Q: The target is the ribonuclease VapC from Brevundimonas: MKWLLDTNAFSEPGRARPDAGFADWFERTDEADMVLSVVTIGEMDRGLALMAEGARKIRLEAINRGALQAFDGHILPIDLRTARLWGDLSARLKADGLNFGVPDEMIAATALQHGLTVVSRDRRPFDASGCRVLSPWSE

The starting nanobody, numbered sequentially along its chain, is: QVQLQESGGGLVQAGGSLRLSCAASGSISRFAVRGWYRQAPGKQREFVAISADGFDKYAGSVKGRFTISRDNAKNTVYLQMNSLEPEDTAVYYCNVATFIHEYWGQGTQVTVSA

Predicted structure:
Amino acid sequence: MKWLLDTNAFSEPGRARPDAGFADWFERTDEADMVLSVVTIGEMDRGLALMAEGARKIRLEAINRGALQAFDGHILPIDLRTARLWGDLSARLKADGLNFGVPDEMIAATALQHGLTVVSRDRRPFDASGCRVLSPWSE
Amino acid sequence: QVQLQESGGGLVQAGGSLRLSCAASGSISRFAVRGWYRQAPGKQREFVAISADGFDKYAGSVKGRFTISRDNAKNTVYLQMNSLEPEDTAVYYCNVATFIHEYWGQGTQVTVSA
């Protein structure tokens, strides 16, 4: 397991023109090395709950369910160690005048806990948190 | 790159049956959701059926009459359509969607005459 995918890596699958750099990386990378945070699952579920009923919502629900099954054993929880790492990280960021919000900081803490590289379009929260970051987006 | 080709459409009388097929070329991610949508003239494209690993869902208007299935070895998804009604007349589109990509077929016409 090598790659912790941030929530924004889960851009809408219905995009007419997905980013070529990310798409190329995703297709060449072993899916078995990809992991998610439970935070990402929660953010996806929240986004779905806010959507109007319709074909798009149904499609995205199926994608989320498929992801849960495909990532079985590769969805990392927030546990006591994660929470303690986050507490230290949040205080350090605050001392530097930074605040990226609990979801991004929890994802960063998860990456630090497990020695993972964060895959994110917006690398700033993760760089500032001391994570290794890969941003394959071409723009 | 994935290309989708629908087949099995045609003209059928009300009460009849058709089986649609959608063959995919290229490698499809294990994360992919496969589905069928339809668009009648002057209407928006609407959901018909989708299948993901361990999860099938149908539009209320087709539930009990239509069955989605898939053959992963042939990289193909099917839509068995029974008890067809004139209101089922539409172009039927195959869809494959992942977190990153979405692919559509060119569509196959289904016409149900009274």
């Amino acid at each position: 397991m090598k790659w912790l995918l941030d929530t924004n890596a889960f851009s809408e699958p219905g995009r007419a023109r997905p980013d070529a750099g990310f798409a190329d990386w995703f297709e060449r990378t072993d899916e078995a090395d990809m992991v998610l945070s439970v935070v990402t699952i929660g953010e996806m579920d929240r986004g779905l709950a806010l959507m109007a009923e319709g074909a798009r919502k149904i499609r995205l629900e199926a994608i989320n369910r498929g992801a849960l099954q495909a990532f079985d054993g590769h969805i990392l929880p927030i546990d006591l160690r994660t929470a303690r790492l986050w507490g230290d990280l949040s205080a350090r960021l605050k001392a530097d005048g930074l605040n990226f919000g609990v979801p991004d900081e929890m994802i960063a803490a998860t990456a630090l806990q497990h020695g993972l590289t964060v895959v994110s379009r917006d690398r700033r929260p993760f760089d500032a948190s001391g994570c290794r970051v890969l941003s394959p987006w071409s723009e | 790159q994935v290309q989708l080709q629908e087949s099995g459409g045609g003209l059928v009388q009300a009460g009849g049956s058709l089986r649609l097929s959608c063959a995919a070329s290229g490698s499809i991610s294990r994360f992919a959701v496969r589905g069928w949508y339809r668009q009648a003239p002057g209407k928006q494209r609407e959901f018909v059926a989708i299948s993901a690993d361990g999860f099938d869902k149908y539009a209320g208007s087709v539930k009990g009459r239509f069955t989605i299935s898939r053959d992963n070895a042939k990289n193909t998804v099917y839509l068995q359509m029974n008890s067809l009604e004139p209101e089922d007349t539409a172009v039927y589109y195959c869809n494959v969607a992942t977190f990153i990509h979405e692919y559509w077929g060119q569509g196959t016409q289904v016409t149900v005459s009274a």

A: All structures and effects here come from a prediction model and may not reflect real binding.

Q: The first round changes the binder's Ala97 to Leu in CDR3. The starting design has no reliably placed interface, so alanine's partners are unknown. What happens to binding?

A: Predicted binding stays put. The larger side chain leaves the placement just as uncertain, and the mutation is dropped.

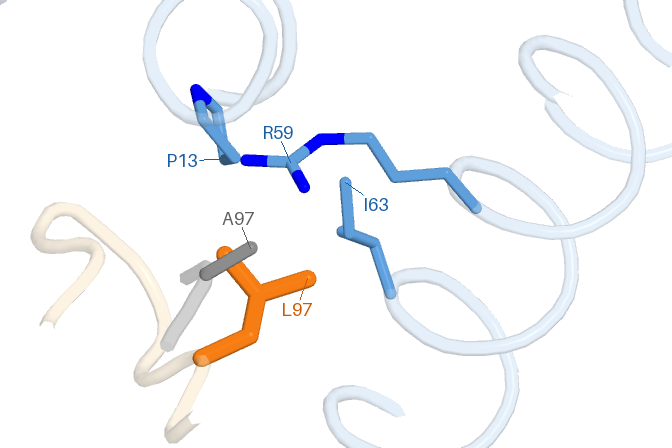
Ala97 to Leu near target Pro13, Arg59 and Ile63, with the old side chain gray, the new one orange and target residues blue. Here and below, any dashes link polar atoms that lie close in one sampled model; the description keeps to bonds found in a majority of the models.

Q: Evaluate Arg30 to Tyr in CDR1, again without known contacts: better binder, worse binder, or equivalent?

A: A worse binder, as modelled. Trading a positive charge for an aromatic ring yields no dependable pose, so contacts cannot explain the drop. Arg30 stays.

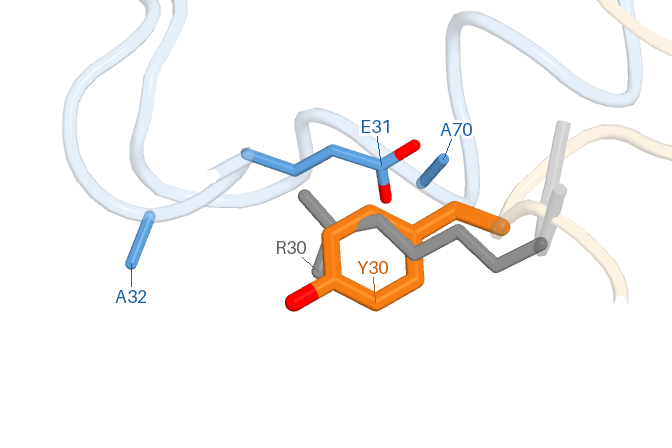
Arg30 to Tyr near target Glu31, Ala32 and Ala70.

Q: Weaker or stronger: the binder with Gly54 to Asp, at a CDR2 position whose partners are also unknown?

A: Stronger, by prediction. The nanobody now settles into a defined pose, with Asp54 lying against target Arg65 and forming a salt bridge. Pairing opposite charges probably helps fix CDR2 on that helix. This becomes the parent sequence.

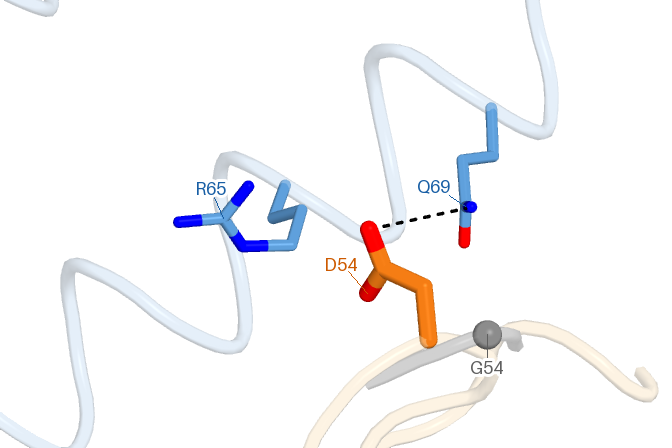
Gly54 to Asp near target Arg65 and Gln69.

Q: In this parent, Ala97 rests against target Ile63. Is the Ala97 to Leu variant going to bind worse?

A: Yes, it is expected to. Leucine still meets Ile63, but contacts shift elsewhere: binder Tyr37 gains a hydrogen bond to target Arg59, while Asp54 stops packing against Arg65 and binder Phe31 leaves target Gly66. The extra bulk may unsettle this particular set of neighbors. The parent stands.

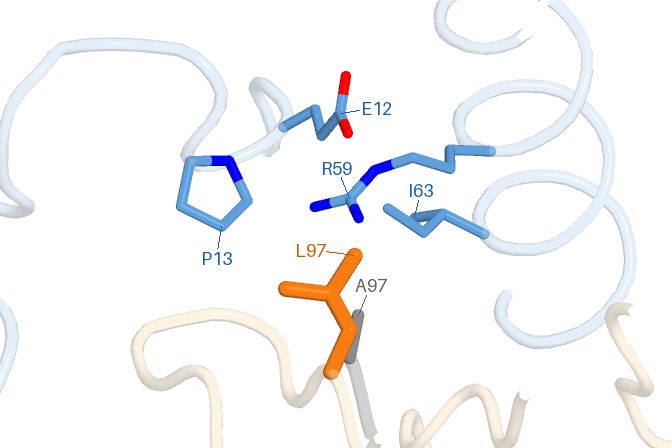
Ala97 to Leu near target Pro13, Arg59 and Ile63.

Q: Take Phe31 to Met, Phe55 to Leu and Ala97 to Thr. Phe31 in CDR1 touches target Gly66, Gln69 and Ala70; Phe55 in CDR2 touches Ala62 and Arg65; Ala97 touches Ile63. If built, would this beat the parent?

A: Probably not; it is predicted to fall short. Met31 moves to target Phe26 and Phe71, Leu55 adds Glu61, and Thr97 switches to Arg59. Binder Asn95 loses its hydrogen bond to Arg59, and Ile50 leaves target Ile58. Those losses may outweigh the gains, but no single mutation can be blamed. None is kept.

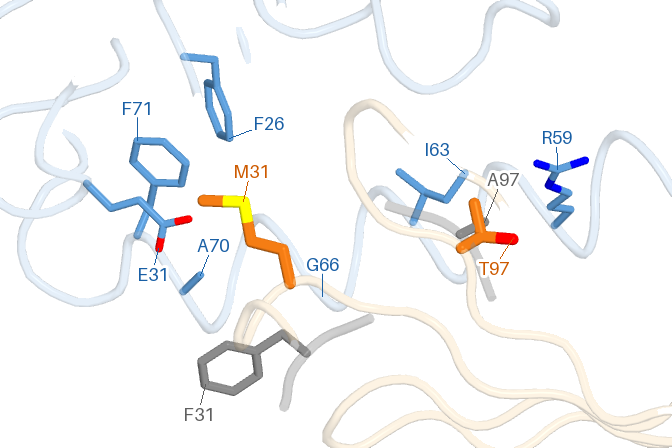
Phe31 to Met and Ala97 to Thr near target Phe26, Arg59, Ile63 and Phe71.

Q: Do Phe31 to Val, Val33 to Ala and Glu102 to Asp improve binding? Phe31 sits as before, Val33 in CDR1 touches target Ala62 and Ile63, and Glu102 in CDR3 forms a salt bridge with Arg59.

A: Yes, computed binding goes up. Val31 has no stable partner, while Ala33 and Asp102 preserve their predecessors' contacts. Binder Arg30 gains hydrogen bonds to the target backbone at Phe26 and Thr29. Smaller side chains may let the loops seat better, though the credit is shared. All three carry forward.

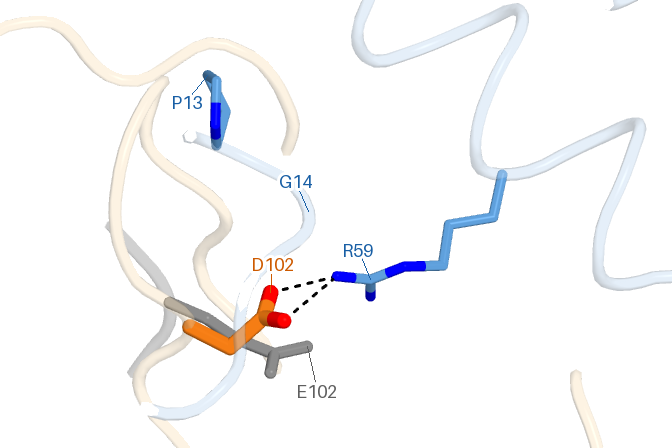
Glu102 to Asp near target Pro13, Gly14 and Arg59.

Q: Next come Ala52 to Gln, Ala97 to Ile and Asp102 to Glu. Ala52 in CDR2 touches target Ala62, Ala97 touches Ile63, and Asp102 pairs with Arg59. What happens to binding?

A: Predicted binding decreases. Gln52 hydrogen bonds to Arg65 and the Ala62 backbone, Ile97 adds Arg59, and Glu102 keeps the salt bridge. However, Arg30 loses both backbone bonds it just gained. Larger side chains may add local contacts while displacing CDR1. The parent is unchanged.

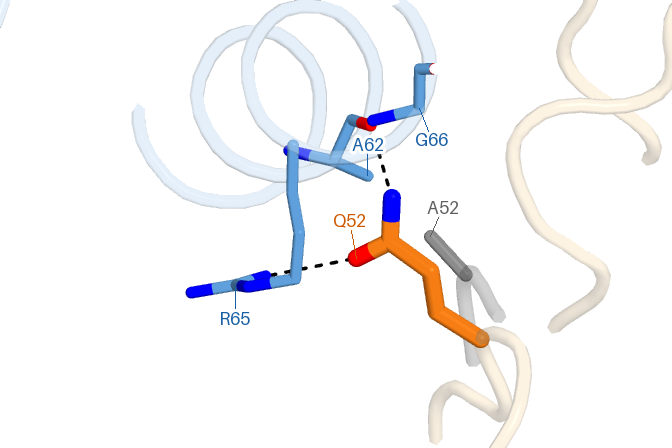
Ala52 to Gln near target Ala62, Arg65 and Gly66.

Q: Phe99 in CDR3 nestles among target Phe26, Ala67, Ala70 and Phe71. Evaluate Phe99 to Leu: better, worse, or equivalent?

A: A better binder, as modelled. Leucine keeps Ala67 and Phe71, reaches Phe10, and its backbone hydrogen bonds to target Arg15. A flexible, branched side chain may fit this hydrophobic patch more comfortably than a rigid ring. Leu99 joins the parent.

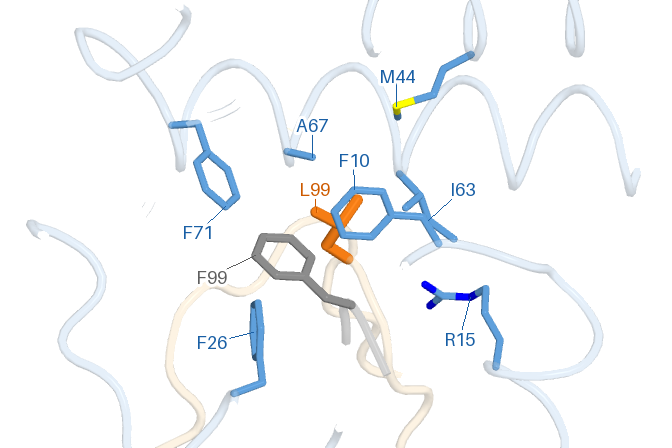
Phe99 to Leu near target Phe10, Arg15, Ala67 and Phe71.

Q: Weaker or stronger with Asp53 to Gly, Phe55 to Tyr, Ala97 to Leu and Ile100 to Val? In CDR2, Asp53 touches target Gln69, and Phe55 touches Glu61, Ala62 and Arg65. In CDR3, Ala97 touches Ile63, and Ile100 touches Phe10, Phe22 and Phe26.

A: Stronger, by prediction, and all four are kept. The Gly53 backbone hydrogen bonds to Gln69, and Tyr55 adds a hydrogen bond to Glu61 while retaining the ring's packing. Leu97 spans Pro13, Arg59 and Ile63; Val100 covers Phe22, Ala23 and Phe26. Binder Ser29 and Arg30 also bond to target Glu31. Leu97 did not help alone earlier, so either its new surroundings suit it or the other mutations carry it.

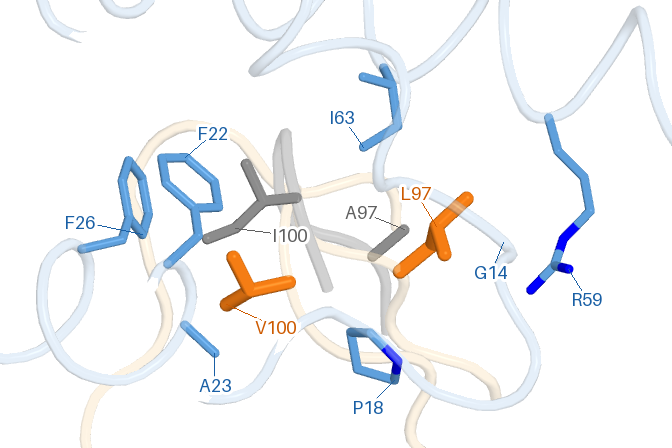
Ile100 to Val and Ala97 to Leu near target Phe22, Phe26, Arg59 and Ile63.

Q: Consider Val31 to Leu, Gly53 to Thr, Leu99 to Ser and Asp102 to Asn. Val31 now touches target Ala67 and Phe71, Gly53 bonds to Gln69, Leu99 touches Phe10, Pro13 and Phe26, and Asp102 pairs with Arg59. Will this bind worse?

A: Yes, far worse in the prediction, with no dependable pose left. Removing both a hydrophobic anchor and a charge is a plausible cause, but the four effects cannot be separated. All are discarded.

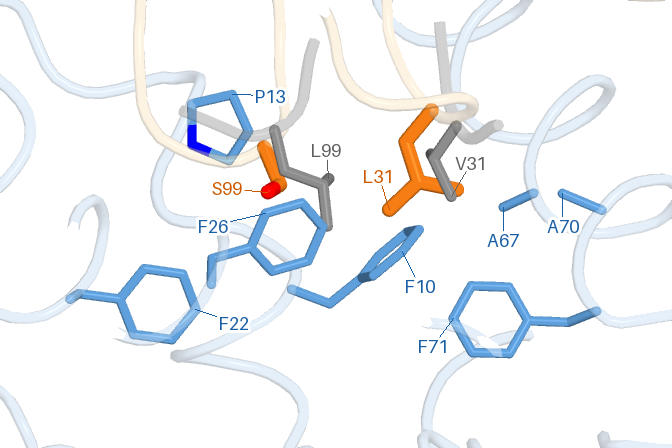
Leu99 to Ser and Val31 to Leu near target Phe10, Phe26, Ala67 and Phe71.

Q: Would Asp102 to Leu alone, replacing the partner of target Arg59, beat the parent?

A: Probably not; it is expected to fall far short. Leucine only grazes target Arg15 and cannot form the salt bridge, while Ser29 and Arg30 lose hydrogen bonds to Glu31 across the interface. The acid appears to steady the whole pose, and it stays.

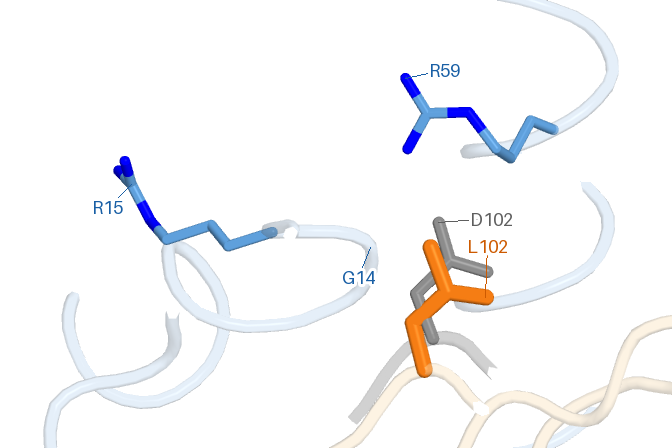
Asp102 to Leu near target Gly14, Arg15 and Arg59.

Q: Tyr103, ending CDR3, just brushes target Glu27. Does Tyr103 to Asp improve binding?

A: No, computed binding stays about the same. Aspartate finds no lasting partner, suggesting this position is peripheral. The parent keeps Tyr103.

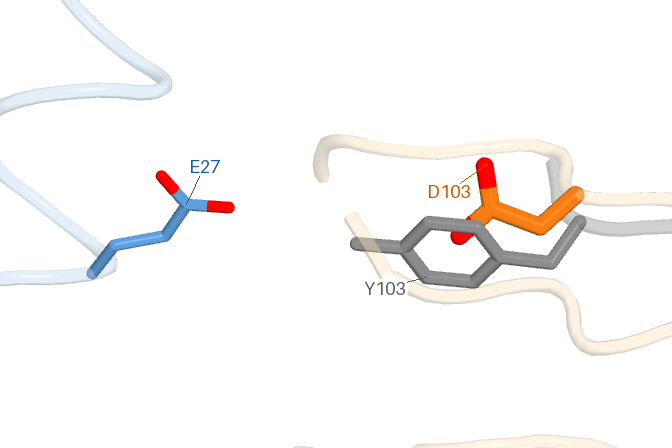
Tyr103 to Asp near target Glu27.

Q: Now Lys57 to Arg, Leu99 to Phe and His101 to Tyr. Lys57 in CDR2 lies against target Ile58, Leu99 against Phe10, Pro13 and Phe26, and His101 in CDR3 hydrogen bonds to Glu27. What happens to binding?

A: Predicted binding decreases sharply. Arg57 keeps Ile58, Phe99 spreads onto Gly66, Ala67 and Ala70, and Tyr101 touches Pro18, Ala23 and Glu27 without the hydrogen bond. Ser29 and Arg30 lose hydrogen bonds to Glu31. The bulkier rings may crowd CDR1 out of position, so the broader contact is no advantage. The parent stands.

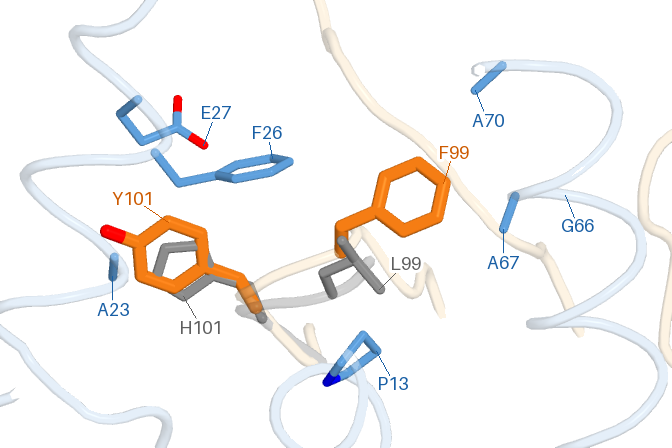
Leu99 to Phe and His101 to Tyr near target Phe26, Glu27 and Ala67.

Q: Evaluate Ala32 to Asn, Gly53 to Ala and Leu99 to Phe. Binder Ala32 in CDR1 skims target Ile63, Gly53 bonds to Gln69, and Leu99 sits as before. Better, worse, or equivalent?

A: Worse, as modelled, so none is kept. Asn32 makes only glancing contacts, Ala53 touches Gln69 without the backbone bond, and Phe99 meets Phe10, Phe26, Ala67 and Phe71. The lost bond may matter, and the result agrees with the earlier preference for Leu99, without isolating either.

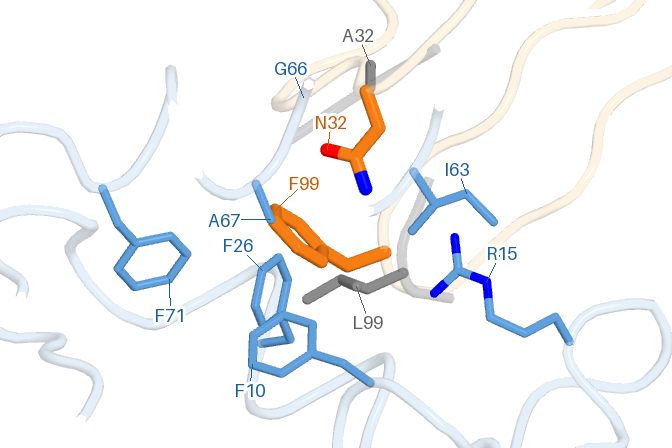
Leu99 to Phe and Ala32 to Asn near target Phe10, Phe26, Ile63 and Phe71.

Q: Weaker or stronger with Ser29 to Thr, Ile50 to Val, Leu97 to Val and Leu99 to Asn? Ser29 in CDR1 bonds to target Glu31, and Ile50 in CDR2 touches Arg59 and Ala62. Leu97 spans Pro13, Arg59 and Ile63, and Leu99 touches Phe10, Pro13 and Phe26.

A: Weaker, by prediction. Thr29 has no stable partner, Val50 keeps only Ala62, Val97 only Ile63, and Asn99 only Phe26. Shorter or more polar side chains probably leave the hydrophobic surface poorly covered. The set is dropped.

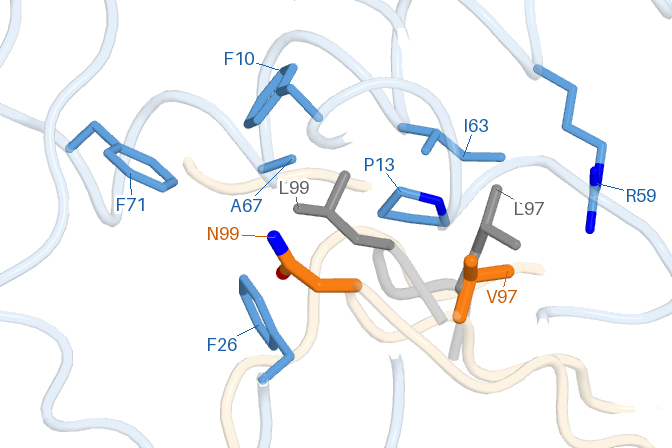
Leu99 to Asn and Leu97 to Val near target Phe10, Pro13, Phe26 and Ile63.

Q: Will Tyr103 to Asn, replacing the ring that brushes target Glu27, bind worse?

A: No, it is expected to bind about equally. Like aspartate, asparagine makes no lasting contact, again suggesting a tolerant position. The parent is unchanged.

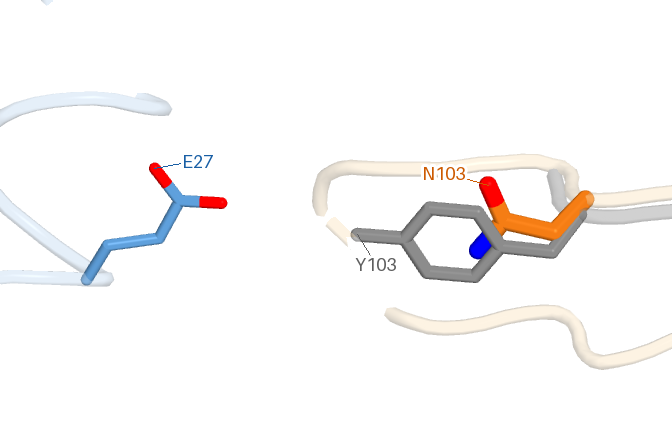
Tyr103 to Asn near target Glu27.

Q: Ser29 hydrogen bonds to target Glu31. Would Ser29 to Gln beat the parent?

A: Probably not; it is predicted to fall well short. Glutamine bonds to the target's Glu27 backbone instead. Arg30 loses its backbone bond to Glu31, and Val31 leaves Ala67 and Phe71. Serine's small hydroxyl side chain seems to hold CDR1 in register, and it stays.

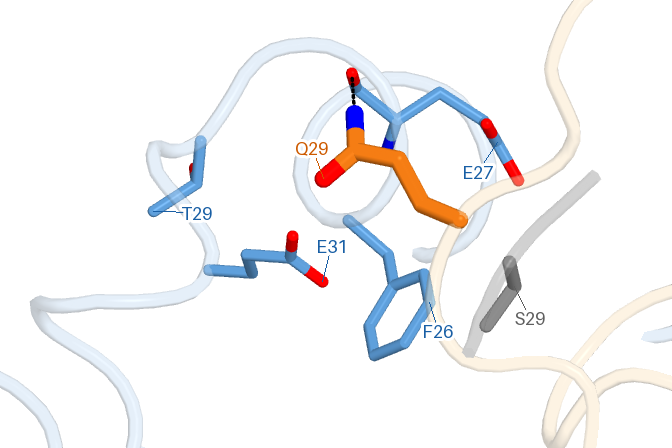
Ser29 to Gln near target Glu27 and Glu31.

Q: Ile50 lies against target Arg59 and Ala62. Does Ile50 to Ser improve binding?

A: No, computed binding is far worse. Serine only skims Ile58, while binder Ala33 leaves Ile63 and Leu99 leaves Pro13. A small polar residue probably leaves a gap against the helix, loosening other contacts too. Ile50 stays.

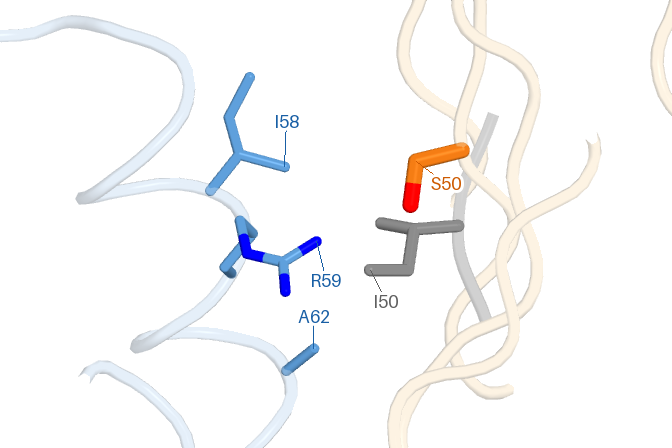
Ile50 to Ser near target Ile58, Arg59 and Ala62.

Q: Which design is best overall?

A: The parent from round nine, with a confidently modelled interface and far better predicted binding than the start: QVQLQESGGGLVQAGGSLRLSCAASGSISRVAARGWYRQAPGKQREFVAISAGDYDKYAGSVKGRFTISRDNAKNTVYLQMNSLEPEDTAVYYCNVLTLVHDYWGQGTQVTVSA

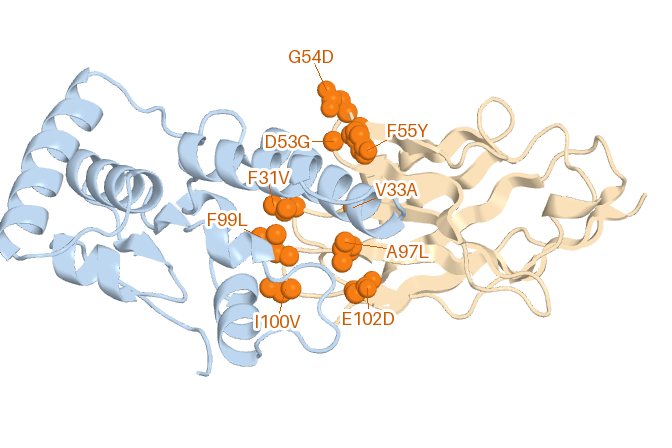
The final complex, with the target pale blue, the binder pale orange and side chains that differ from the start as orange spheres.

Q: What does this target want from a binder?

A: The predictions favor medium-sized aliphatic side chains over its hydrophobic surface: Ile50 against target Arg59 and Ala62, and Leu99 against Phe10, Pro13 and Phe26. Val31, Ala33, Leu97 and Val100 complete that cover, though they arrived only in combinations.

They also favor matched polar partners, especially an acid at binder position 102 for target Arg59, which Tyr37 and Asn95 also hydrogen bond, and Ser29 with Arg30 for target Glu31. Further hydrogen bonds join binder Gly53 to Gln69, Tyr55 to Glu61 and His101 to Glu27. Asp54 helps establish the pose but is not among the final contacts, and position 103 tolerates the changes tried.

They disfavor losing the charge at 102, a long side chain at 29, a small polar one at 50, and aromatic or polar replacements at 99. Added bulk is a poor trade when its new contacts cost CDR1 its hydrogen bonds.